The target is a SpoVT-AbrB domain-containing protein from Actinomycetes.

Target sequence: MSDRQDDGIVRHGDWIGIGNEFTGVRLRKVFTPQGERLEIEVPKRGYRILLDAMQLEIVAAQDPERFSELFAVQFGSDEEDGN

Starting antibody Fv, with heavy chain (HC) and light chain (LC) each numbered sequentially: VH: EVQLVESGGGLVQPGGSLRLSCAASGLTSSVYTESWVRQAPGKGLEWVSVFGTGNYTANADSVKGRFTISRDNSKNTLYLQMNSLRAEDTAVYYCARDDLLTAETVWGQGTTVTVSS VL: DIQMTQSPSSLSASVGDRVTITCRASQSKNITVNWYQQKPGKAPKLLIYADSNLQSGVPSRFSGSGSGTDFTLTISSLQPEDFAIYYCQEDRLGSLETTFGPGTKVDIK

Modelled complex:
Amino acid sequence: MSDRQDDGIVRHGDWIGIGNEFTGVRLRKVFTPQGERLEIEVPKRGYRILLDAMQLEIVAAQDPERFSELFAVQFGSDEEDGN
Amino acid sequence: EVQLVESGGGLVQPGGSLRLSCAASGLTSSVYTESWVRQAPGKGLEWVSVFGTGNYTANADSVKGRFTISRDNSKNTLYLQMNSLRAEDTAVYYCARDDLLTAETVWGQGTTVTVSS
Amino acid sequence: DIQMTQSPSSLSASVGDRVTITCRASQSKNITVNWYQQKPGKAPKLLIYADSNLQSGVPSRFSGSGSGTDFTLTISSLQPEDFAIYYCQEDRLGSLETTFGPGTKVDIK
């Protein structure tokens, strides 16, 4: 995997892959000049984000239903556009 | 290097059955999907069936109830059992494998199914 | 259900021309698009995945772009080996089902 979009990454751990029947996600700890981040990537879809510890705390505080709501709002394909 | 080889195609009468095989070698990832995609003579590509991690499967509406996708993990081989074949199932059948952790995609060279009297 | 269309259905262009092929999806959310090249008698070859990412080993004259429902494959300087049929394919989050566009035939003149 190329590191062409490293966002200032100076070093990193190894990838950990998590998958189910629908998708594959990989993640790793990275070190930037501003601190530690978790890099999360869905290569098949081109999604990528770096999260810091405060953002990860927010994630850990969510009920799992919150992510189902996010999915329906952000990625719901059963509704008309603009609704 | 991942390589896929299809086999099992041939000439069959309407209403007949065939089982296609797709043998894989060089596998390097445990998170992937495997698919059958067909192409009728002179026509475009049509998705037929998919086998996902955790034994999830789905079939296109045009073949639902007639085709069954399955996998033998000990042989790294994907199968497509095709029953109640119709003339419109005549096509080259490709298998394809998508690595979900790297986005690499590999296709076989295809096996030809002809459904004719 | 997602339906994909492609435009044009065929085109003829000269070596060195810039070629643009458009793919349109019937809905805009949760979709990324892949582009394939297929030469006669051969299996499809992946060129572009997730809208704009160039597959390893694919020449840099190929590029992809798009947003919403409209996606584009561009060949910046057409070469003789680019004579082929080009297909778009949609991928959706939460589904393993996929739809190919009907294809665009590119002839070199």

All structures and outcomes here come from predicting and scoring the interface by computer, with no experimental check.

Q: HC Leu101 in CDR-H3 rests on target Gly17, Gly24 and Val25, and its backbone hydrogen-bonds to target Arg26. What does HC Leu101Trp do?

A: Computed binding goes down, and the mutant has no reliable placement on the target. The indole may be too bulky for this glycine-lined patch. The starting sequence remains the working design.

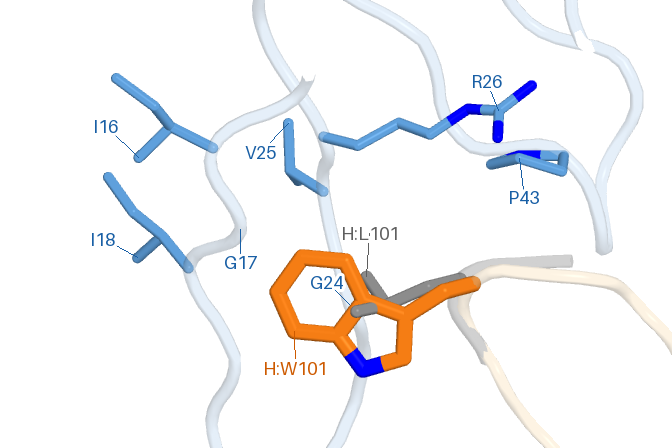
HC Leu101Trp beside target Gly17, Gly24 and Val25, with the old side chain gray, the new one orange and target residues blue. The close-ups each come from a single predicted structure, whose polar contacts are dashed; some don't hold up in repeat predictions, and the text doesn't count them.

Q: LC Asn30 in CDR-L1 lies against target Phe75 and hydrogen-bonds to that residue's backbone, while its own backbone bonds to target Arg45. How does LC Asn30Gly fare?

A: Predicted binding is about the same, and the mutant is set aside. Glycine only grazes target Gln74 and Phe75, while LC Leu93 picks up target Thr23. The asparagine's bonds appear dispensable.

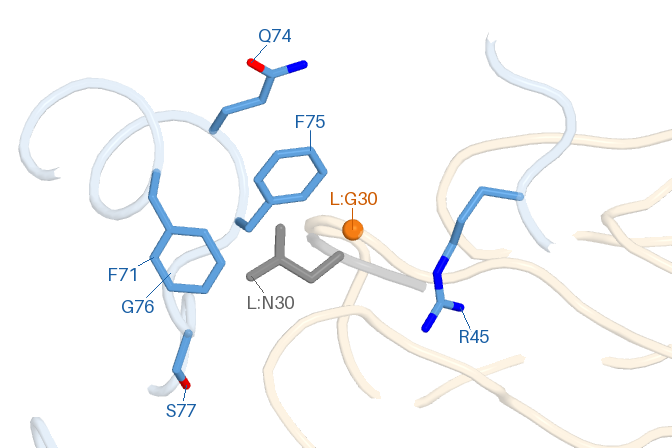
LC Asn30Gly near target Arg45, Gln74 and Phe75.

Q: What if HC Leu101Thr replaces the leucine that covers target Gly17, Gly24 and Val25?

A: This is a poorer predicted binder, so leucine stays. Its position on the target is uncertain, but a short, polar threonine probably cannot cover the strand surface as leucine does.

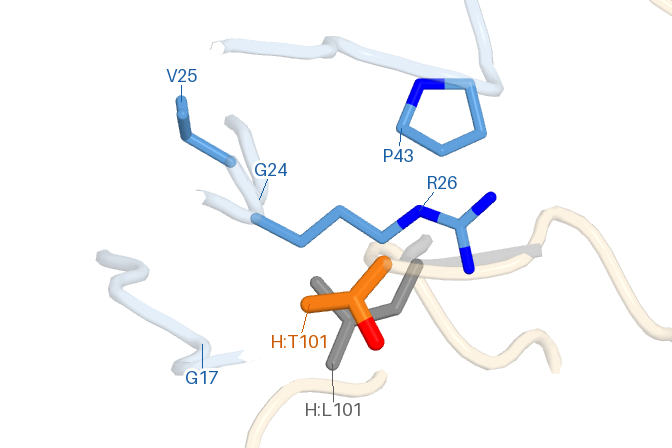
HC Leu101Thr near target Gly17, Gly24 and Val25.

Q: LC Leu93 in CDR-L3 contacts target Arg45, Phe71 and Phe75. What follows from LC Leu93Glu?

A: It brings a predicted gain and enters the working design. Glutamate forms a salt bridge with target Arg45 and a hydrogen bond to target Tyr47 while still touching target Phe75. Its carboxylate likely satisfies polar partners that leucine cannot, and its carbon stem preserves some packing.

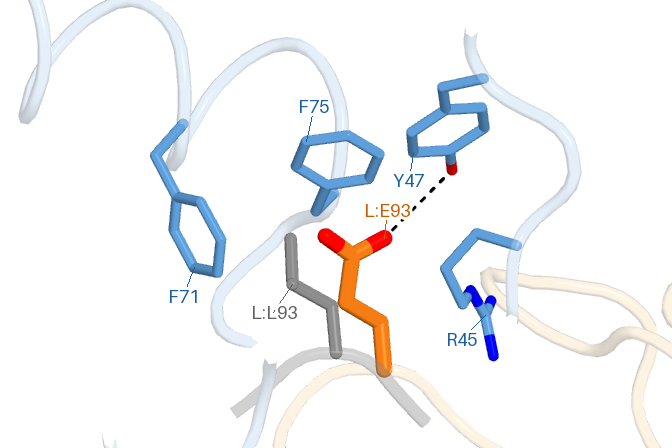
LC Leu93Glu among target Arg45, Tyr47, Phe71 and Phe75.

Q: With LC Glu93 in place, LC Asn30 still touches target Phe75 and bonds through its backbone to target Arg45. What does LC Asn30Gly do here?

A: Computed binding again holds level, and the mutation is not kept. Glycine only brushes those two residues, while LC Lys29 gains contact with target Gly76, perhaps compensating.

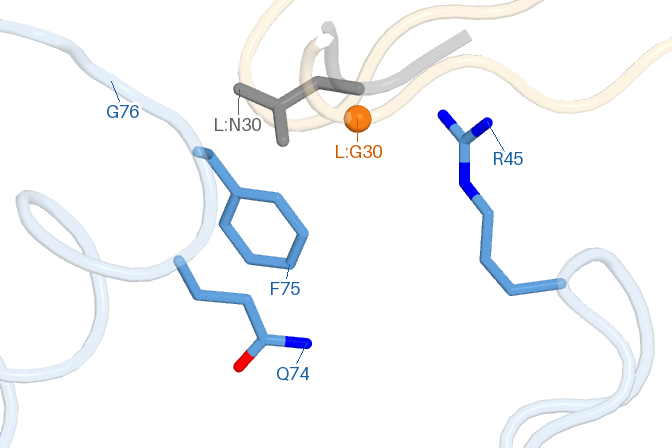
LC Asn30Gly beside target Arg45, Phe75 and Gly76.

Q: Framework residue LC Tyr49 skims target Pro43, and LC Ala50 in CDR-L2 sits against target Arg45. How do LC Tyr49Leu and Ala50Glu perform together?

A: They cause a large predicted loss and are dropped. No dependable complex emerges. Although glutamate could complement arginine in charge, there may be little room at LC 50; removing the tyrosine ring could equally be responsible.

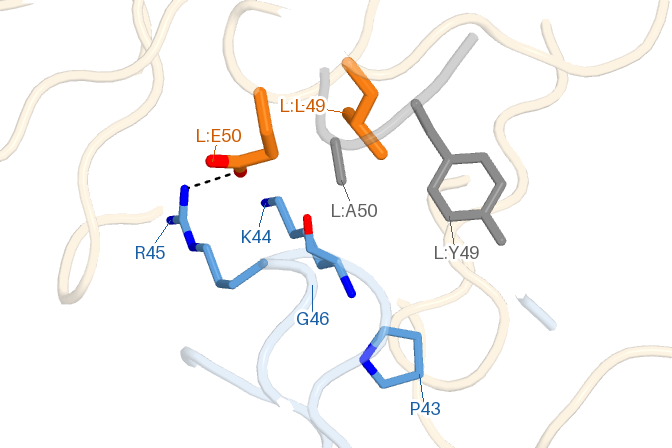
LC Tyr49Leu and Ala50Glu near target Pro43 and Arg45.

Q: HC Asp99 in CDR-H3 makes only marginal contact with target Lys44. What is the effect of HC Asp99Gly?

A: The mutant is inferior by the score and is discarded. Glycine makes no lasting contact. Elsewhere, HC Val31 loses target Gly19, HC Ala103 loses target Lys44, and HC Thr53 trades packing for hydrogen bonds to the target backbone. Glycine may loosen the loop and so shift the wider interface.

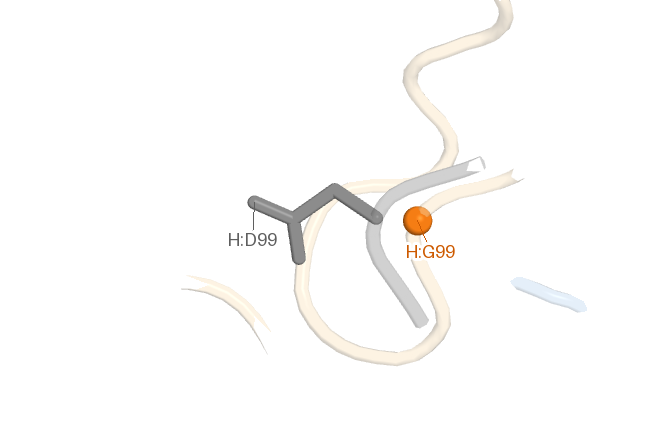
HC Asp99Gly, with no target residue close enough to draw.

Q: HC Thr53 in CDR-H2 touches target Asn20, LC Asn30 meets target Arg45 and Phe75, and LC Ala50 abuts the same arginine. What comes of HC Thr53Phe with LC Asn30Gln and Ala50Leu?

A: Computed binding goes down sharply, and none is kept. The complex is too uncertain to interpret. All three side chains grow, so crowding is plausible, but no single mutation can be blamed.

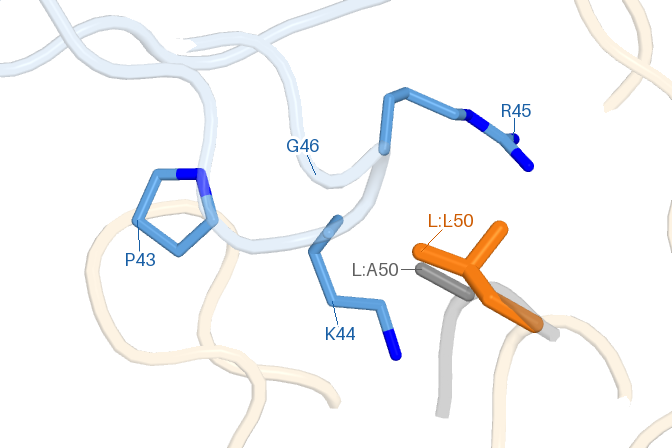
LC Ala50Leu near target Pro43, Lys44 and Arg45.

Q: HC Asp98 starts out salt-bridged to target Lys44, HC Leu101 covers the target's glycine-lined patch, and LC Ser95 grazes target Phe22. What about HC Asp98Gln and Leu101Val with LC Ser95Gly?

A: The mutant is a far poorer predicted binder and is rejected. It finds no convincing position on the target. A lost charge, a shorter hydrophobic side chain and a looser loop could each contribute.

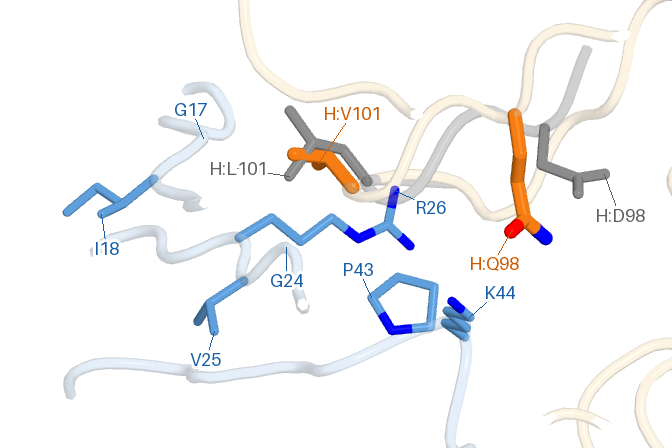
HC Asp98Gln and Leu101Val near target Gly24, Val25 and Lys44.

Q: HC Thr33 in CDR-H1 just reaches target Glu21, and the backbone of LC Asp91 in CDR-L3 bonds to target Arg45. How do HC Thr33Arg and LC Asp91Asn fare?

A: The pair is predicted to diminish binding and is left behind. Arginine hydrogen-bonds to the backbone of target Glu21 and Phe22, and asparagine keeps the existing bond, but HC Tyr56 loses target Phe22. Lost packing or lost negative charge may outweigh the new bonds.

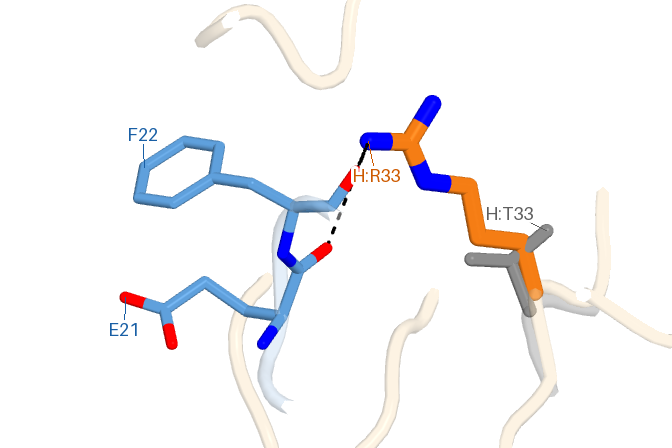
HC Thr33Arg beside target Glu21 and Phe22.

Q: HC Gly52 has no stable target contact, HC Thr53 touches target Asn20, and LC Asn53 in CDR-L2 brushes target Arg4 and Gly46. What do HC Gly52Ala and Thr53Leu do with LC Asn53Arg?

A: Computed binding goes up, and all three join the working design. Alanine meets target Glu21, leucine spans target Gly19 and Asn20, and LC Asp91 gains a salt bridge to target Arg45. The new arginine lies near the like charge of target Arg4. Fuller CDR-H2 packing may offset that repulsion, though the contributions cannot be separated.

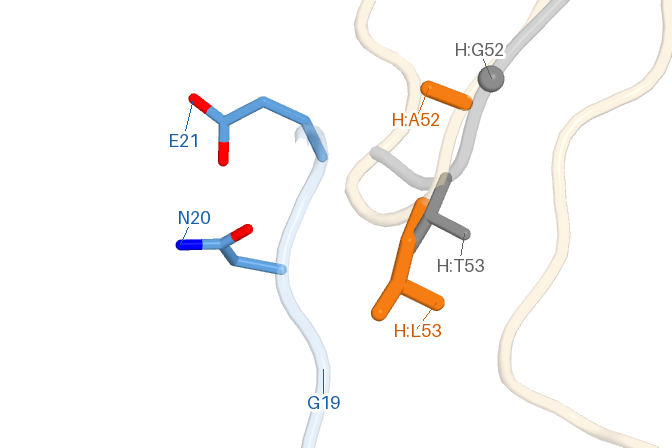
HC Gly52Ala and Thr53Leu against target Gly19, Asn20 and Glu21.

Q: HC Leu101 covers target Gly17, Gly24 and Val25, LC Glu93 contacts target Arg45 and Phe75, and LC Leu96 rests on target Glu21 and Phe22. What results from HC Leu101Val with LC Glu93Phe and Leu96Val?

A: A large predicted loss rules out the set. HC Val101 retains only its backbone bond to target Arg26, LC Phe93 touches only target Phe71, and LC Val96 keeps only target Phe22. HC Leu100 also slips off target Thr23 and Lys44. The valines seem too short, and losing the glutamate may add to the cost.

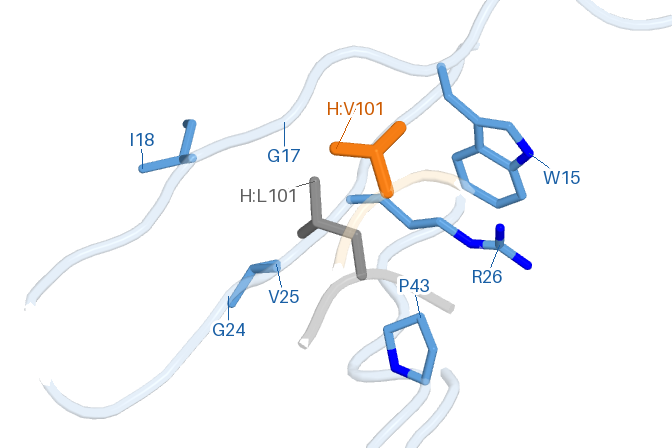
HC Leu101Val near target Gly17, Gly24, Val25 and Arg26.

Q: LC Asp91 now holds target Arg45 through both its backbone and a salt bridge. What does LC Asp91Asn do alone?

A: It is inferior by the score, so aspartate stays. The backbone bond survives, but the salt bridge goes, as do hydrogen bonds from LC Thr32 and Arg92 to the same arginine. Because asparagine is similar in shape, charge is probably what matters.

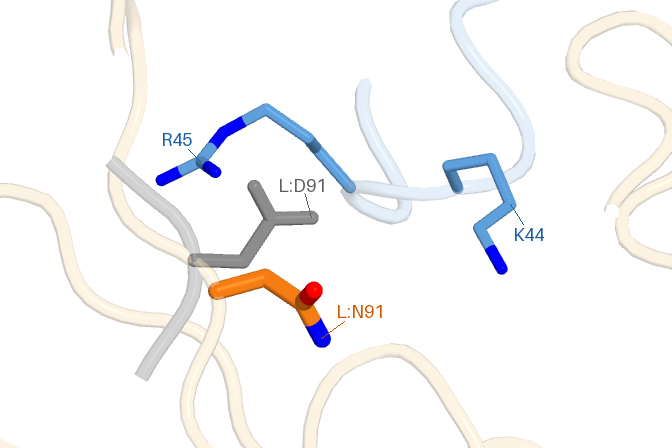
LC Asp91Asn beside target Lys44 and Arg45.

Q: HC Tyr56 leans on target Glu21, LC Thr32 hydrogen-bonds to target Arg45, and LC Glu93 contacts target Arg45 and Phe75. How does HC Tyr56Lys with LC Thr32Val and Glu93Leu compare?

A: Predicted binding is essentially unchanged, and the working design stands. Lysine keeps the tyrosine's contact, valine touches target Arg45 without a hydrogen bond, and leucine spreads across target Thr23, Arg45, Phe71 and Phe75. Added packing may balance the lost polar interactions.

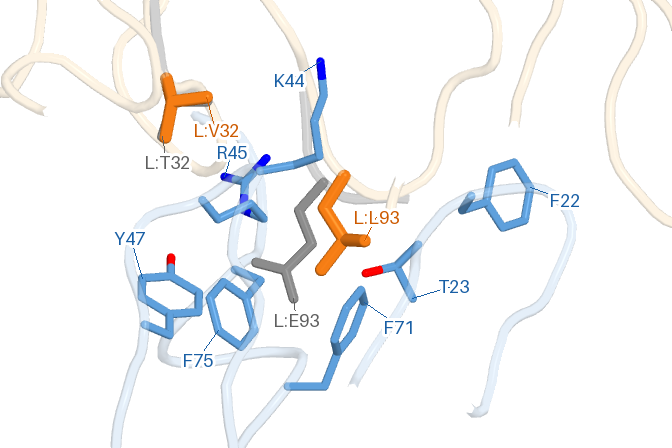
LC Thr32Val and Glu93Leu near target Arg45, Phe71 and Phe75.

Q: LC Asn30 now bonds to the backbone of target Gln74 and touches target Phe75, while LC Gly94 in CDR-L3 skims target Phe22. What happens with LC Asn30Gly and Gly94Arg?

A: The pair is predicted to boost binding and is carried forward. The new arginine and LC Glu93 both settle against target Phe71, and LC Lys29 reaches target Phe75, although LC Asp91 loses its salt bridge. Since LC Asn30Gly alone is neutral in earlier designs, the arginine's packing is the likelier cause, but the two may cooperate.

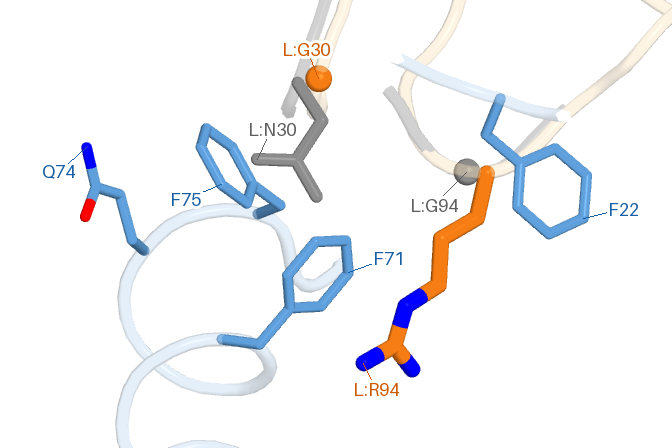
LC Asn30Gly and Gly94Arg near target Phe22, Phe71 and Phe75.

Q: HC Leu100 in CDR-H3 lies against target Thr23 and Lys44, and LC Arg94 against target Phe71. What do HC Leu100Val and LC Arg94Pro bring?

A: Computed binding goes down steeply, and both are discarded. Valine shifts to target Gly24 and Val25, HC Leu101 loses target Gly24, and proline merely grazes target Phe22. Both replacements have less reach, and proline may also distort its loop.

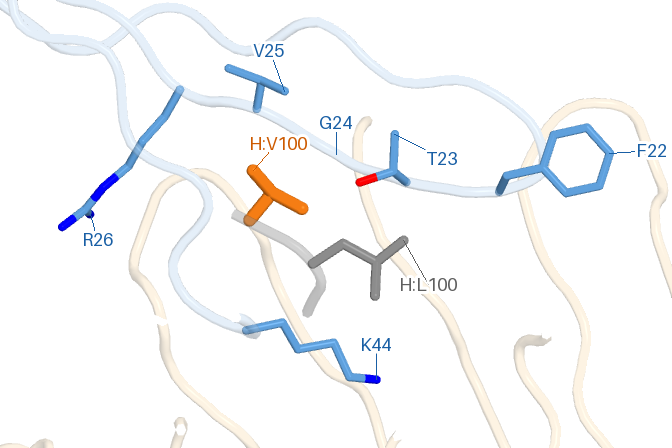
HC Leu100Val among target Thr23, Gly24, Val25 and Lys44.

Q: LC Lys29 in CDR-L1 runs along target Phe75, Gly76 and Ser77, hydrogen-bonding to the serine's backbone. How does LC Lys29Phe fare?

A: It roughly ties by the score, so lysine stays. The ring contacts target Gly76 and Asp78, and the backbone of LC Gly30 gains a bond to target Arg45. One set of contacts apparently substitutes for another.

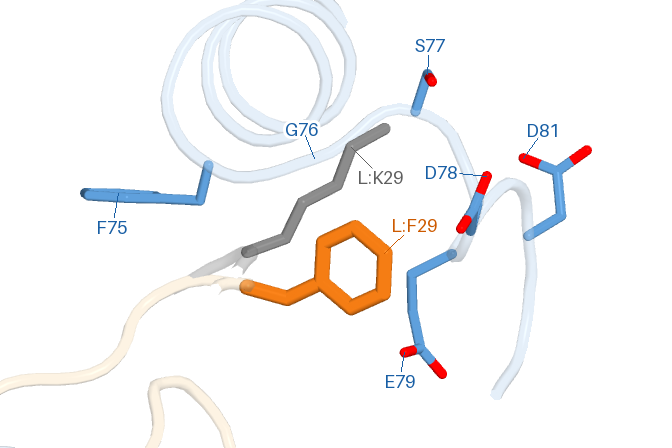
LC Lys29Phe along target Phe75, Gly76, Ser77 and Asp78.

Q: HC Tyr56 in CDR-H2 rests against target Glu21. What does HC Tyr56Lys do alone?

A: Computed binding hardly moves, and tyrosine is retained. Lysine touches target Glu21 without forming a salt bridge, which may be why the charge adds nothing. LC Glu93 also loses its hydrogen bond to target Tyr47.

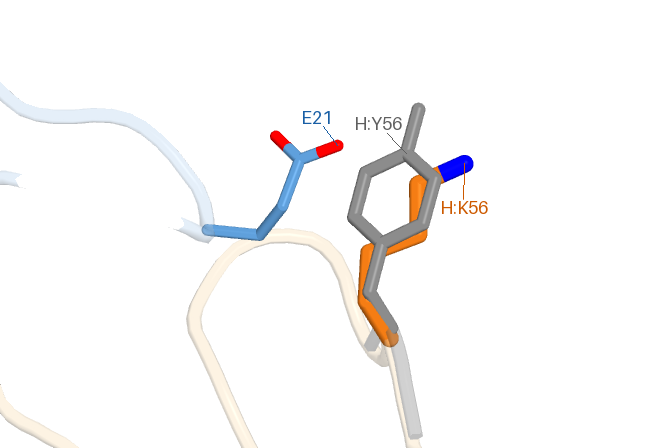
HC Tyr56Lys beside target Glu21.

The best design overall carries HC Gly52Ala and Thr53Leu with LC Asn30Gly, Asn53Arg, Leu93Glu and Gly94Arg. It is a far better predicted binder than the start, with a confidently modelled interface.

Final sequence: VH: EVQLVESGGGLVQPGGSLRLSCAASGLTSSVYTESWVRQAPGKGLEWVSVFALGNYTANADSVKGRFTISRDNSKNTLYLQMNSLRAEDTAVYYCARDDLLTAETVWGQGTTVTVSS VL: DIQMTQSPSSLSASVGDRVTITCRASQSKGITVNWYQQKPGKAPKLLIYADSRLQSGVPSRFSGSGSGTDFTLTISSLQPEDFAIYYCQEDRERSLETTFGPGTKVDIK

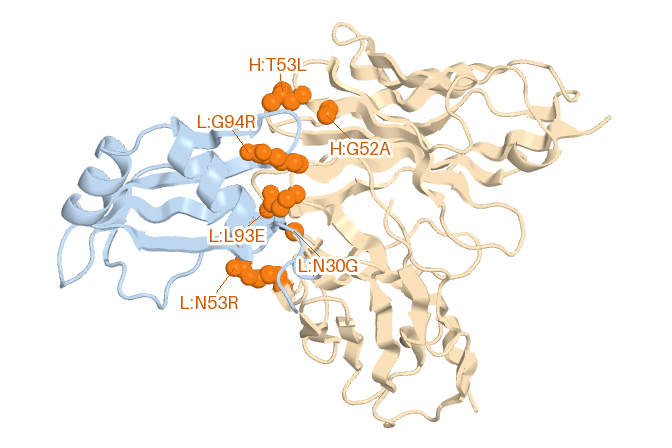
The final complex, with the target pale blue, the binder pale orange and side chains that differ from the start as orange spheres.

The predictions favor leucine at HC 101, lying across target Gly17, Gly24 and Val25, with HC Leu100 beside it on target Thr23 and Lys44. Alanine at HC 52 and leucine at HC 53 extend the packing over target Gly19 to Glu21. Their benefit is seen only together with LC Arg53, which forms a salt bridge with target Glu41 in the final model.

Around target Arg45, the predictions favor acidic side chains at LC 91 and 93, although leucine at LC 93 ties in one combination. A long side chain such as arginine at LC 94 appears to suit target Phe71. LC 29, LC 30 and HC 56 tolerate the single mutations tried.

The predictions argue against tryptophan or threonine at HC 101, glycine at HC 99 and removing the charge at LC 91. Shortening the CDR-H3 leucines to valine or enlarging LC Ala50 also looks risky, though that evidence comes only from combined mutations.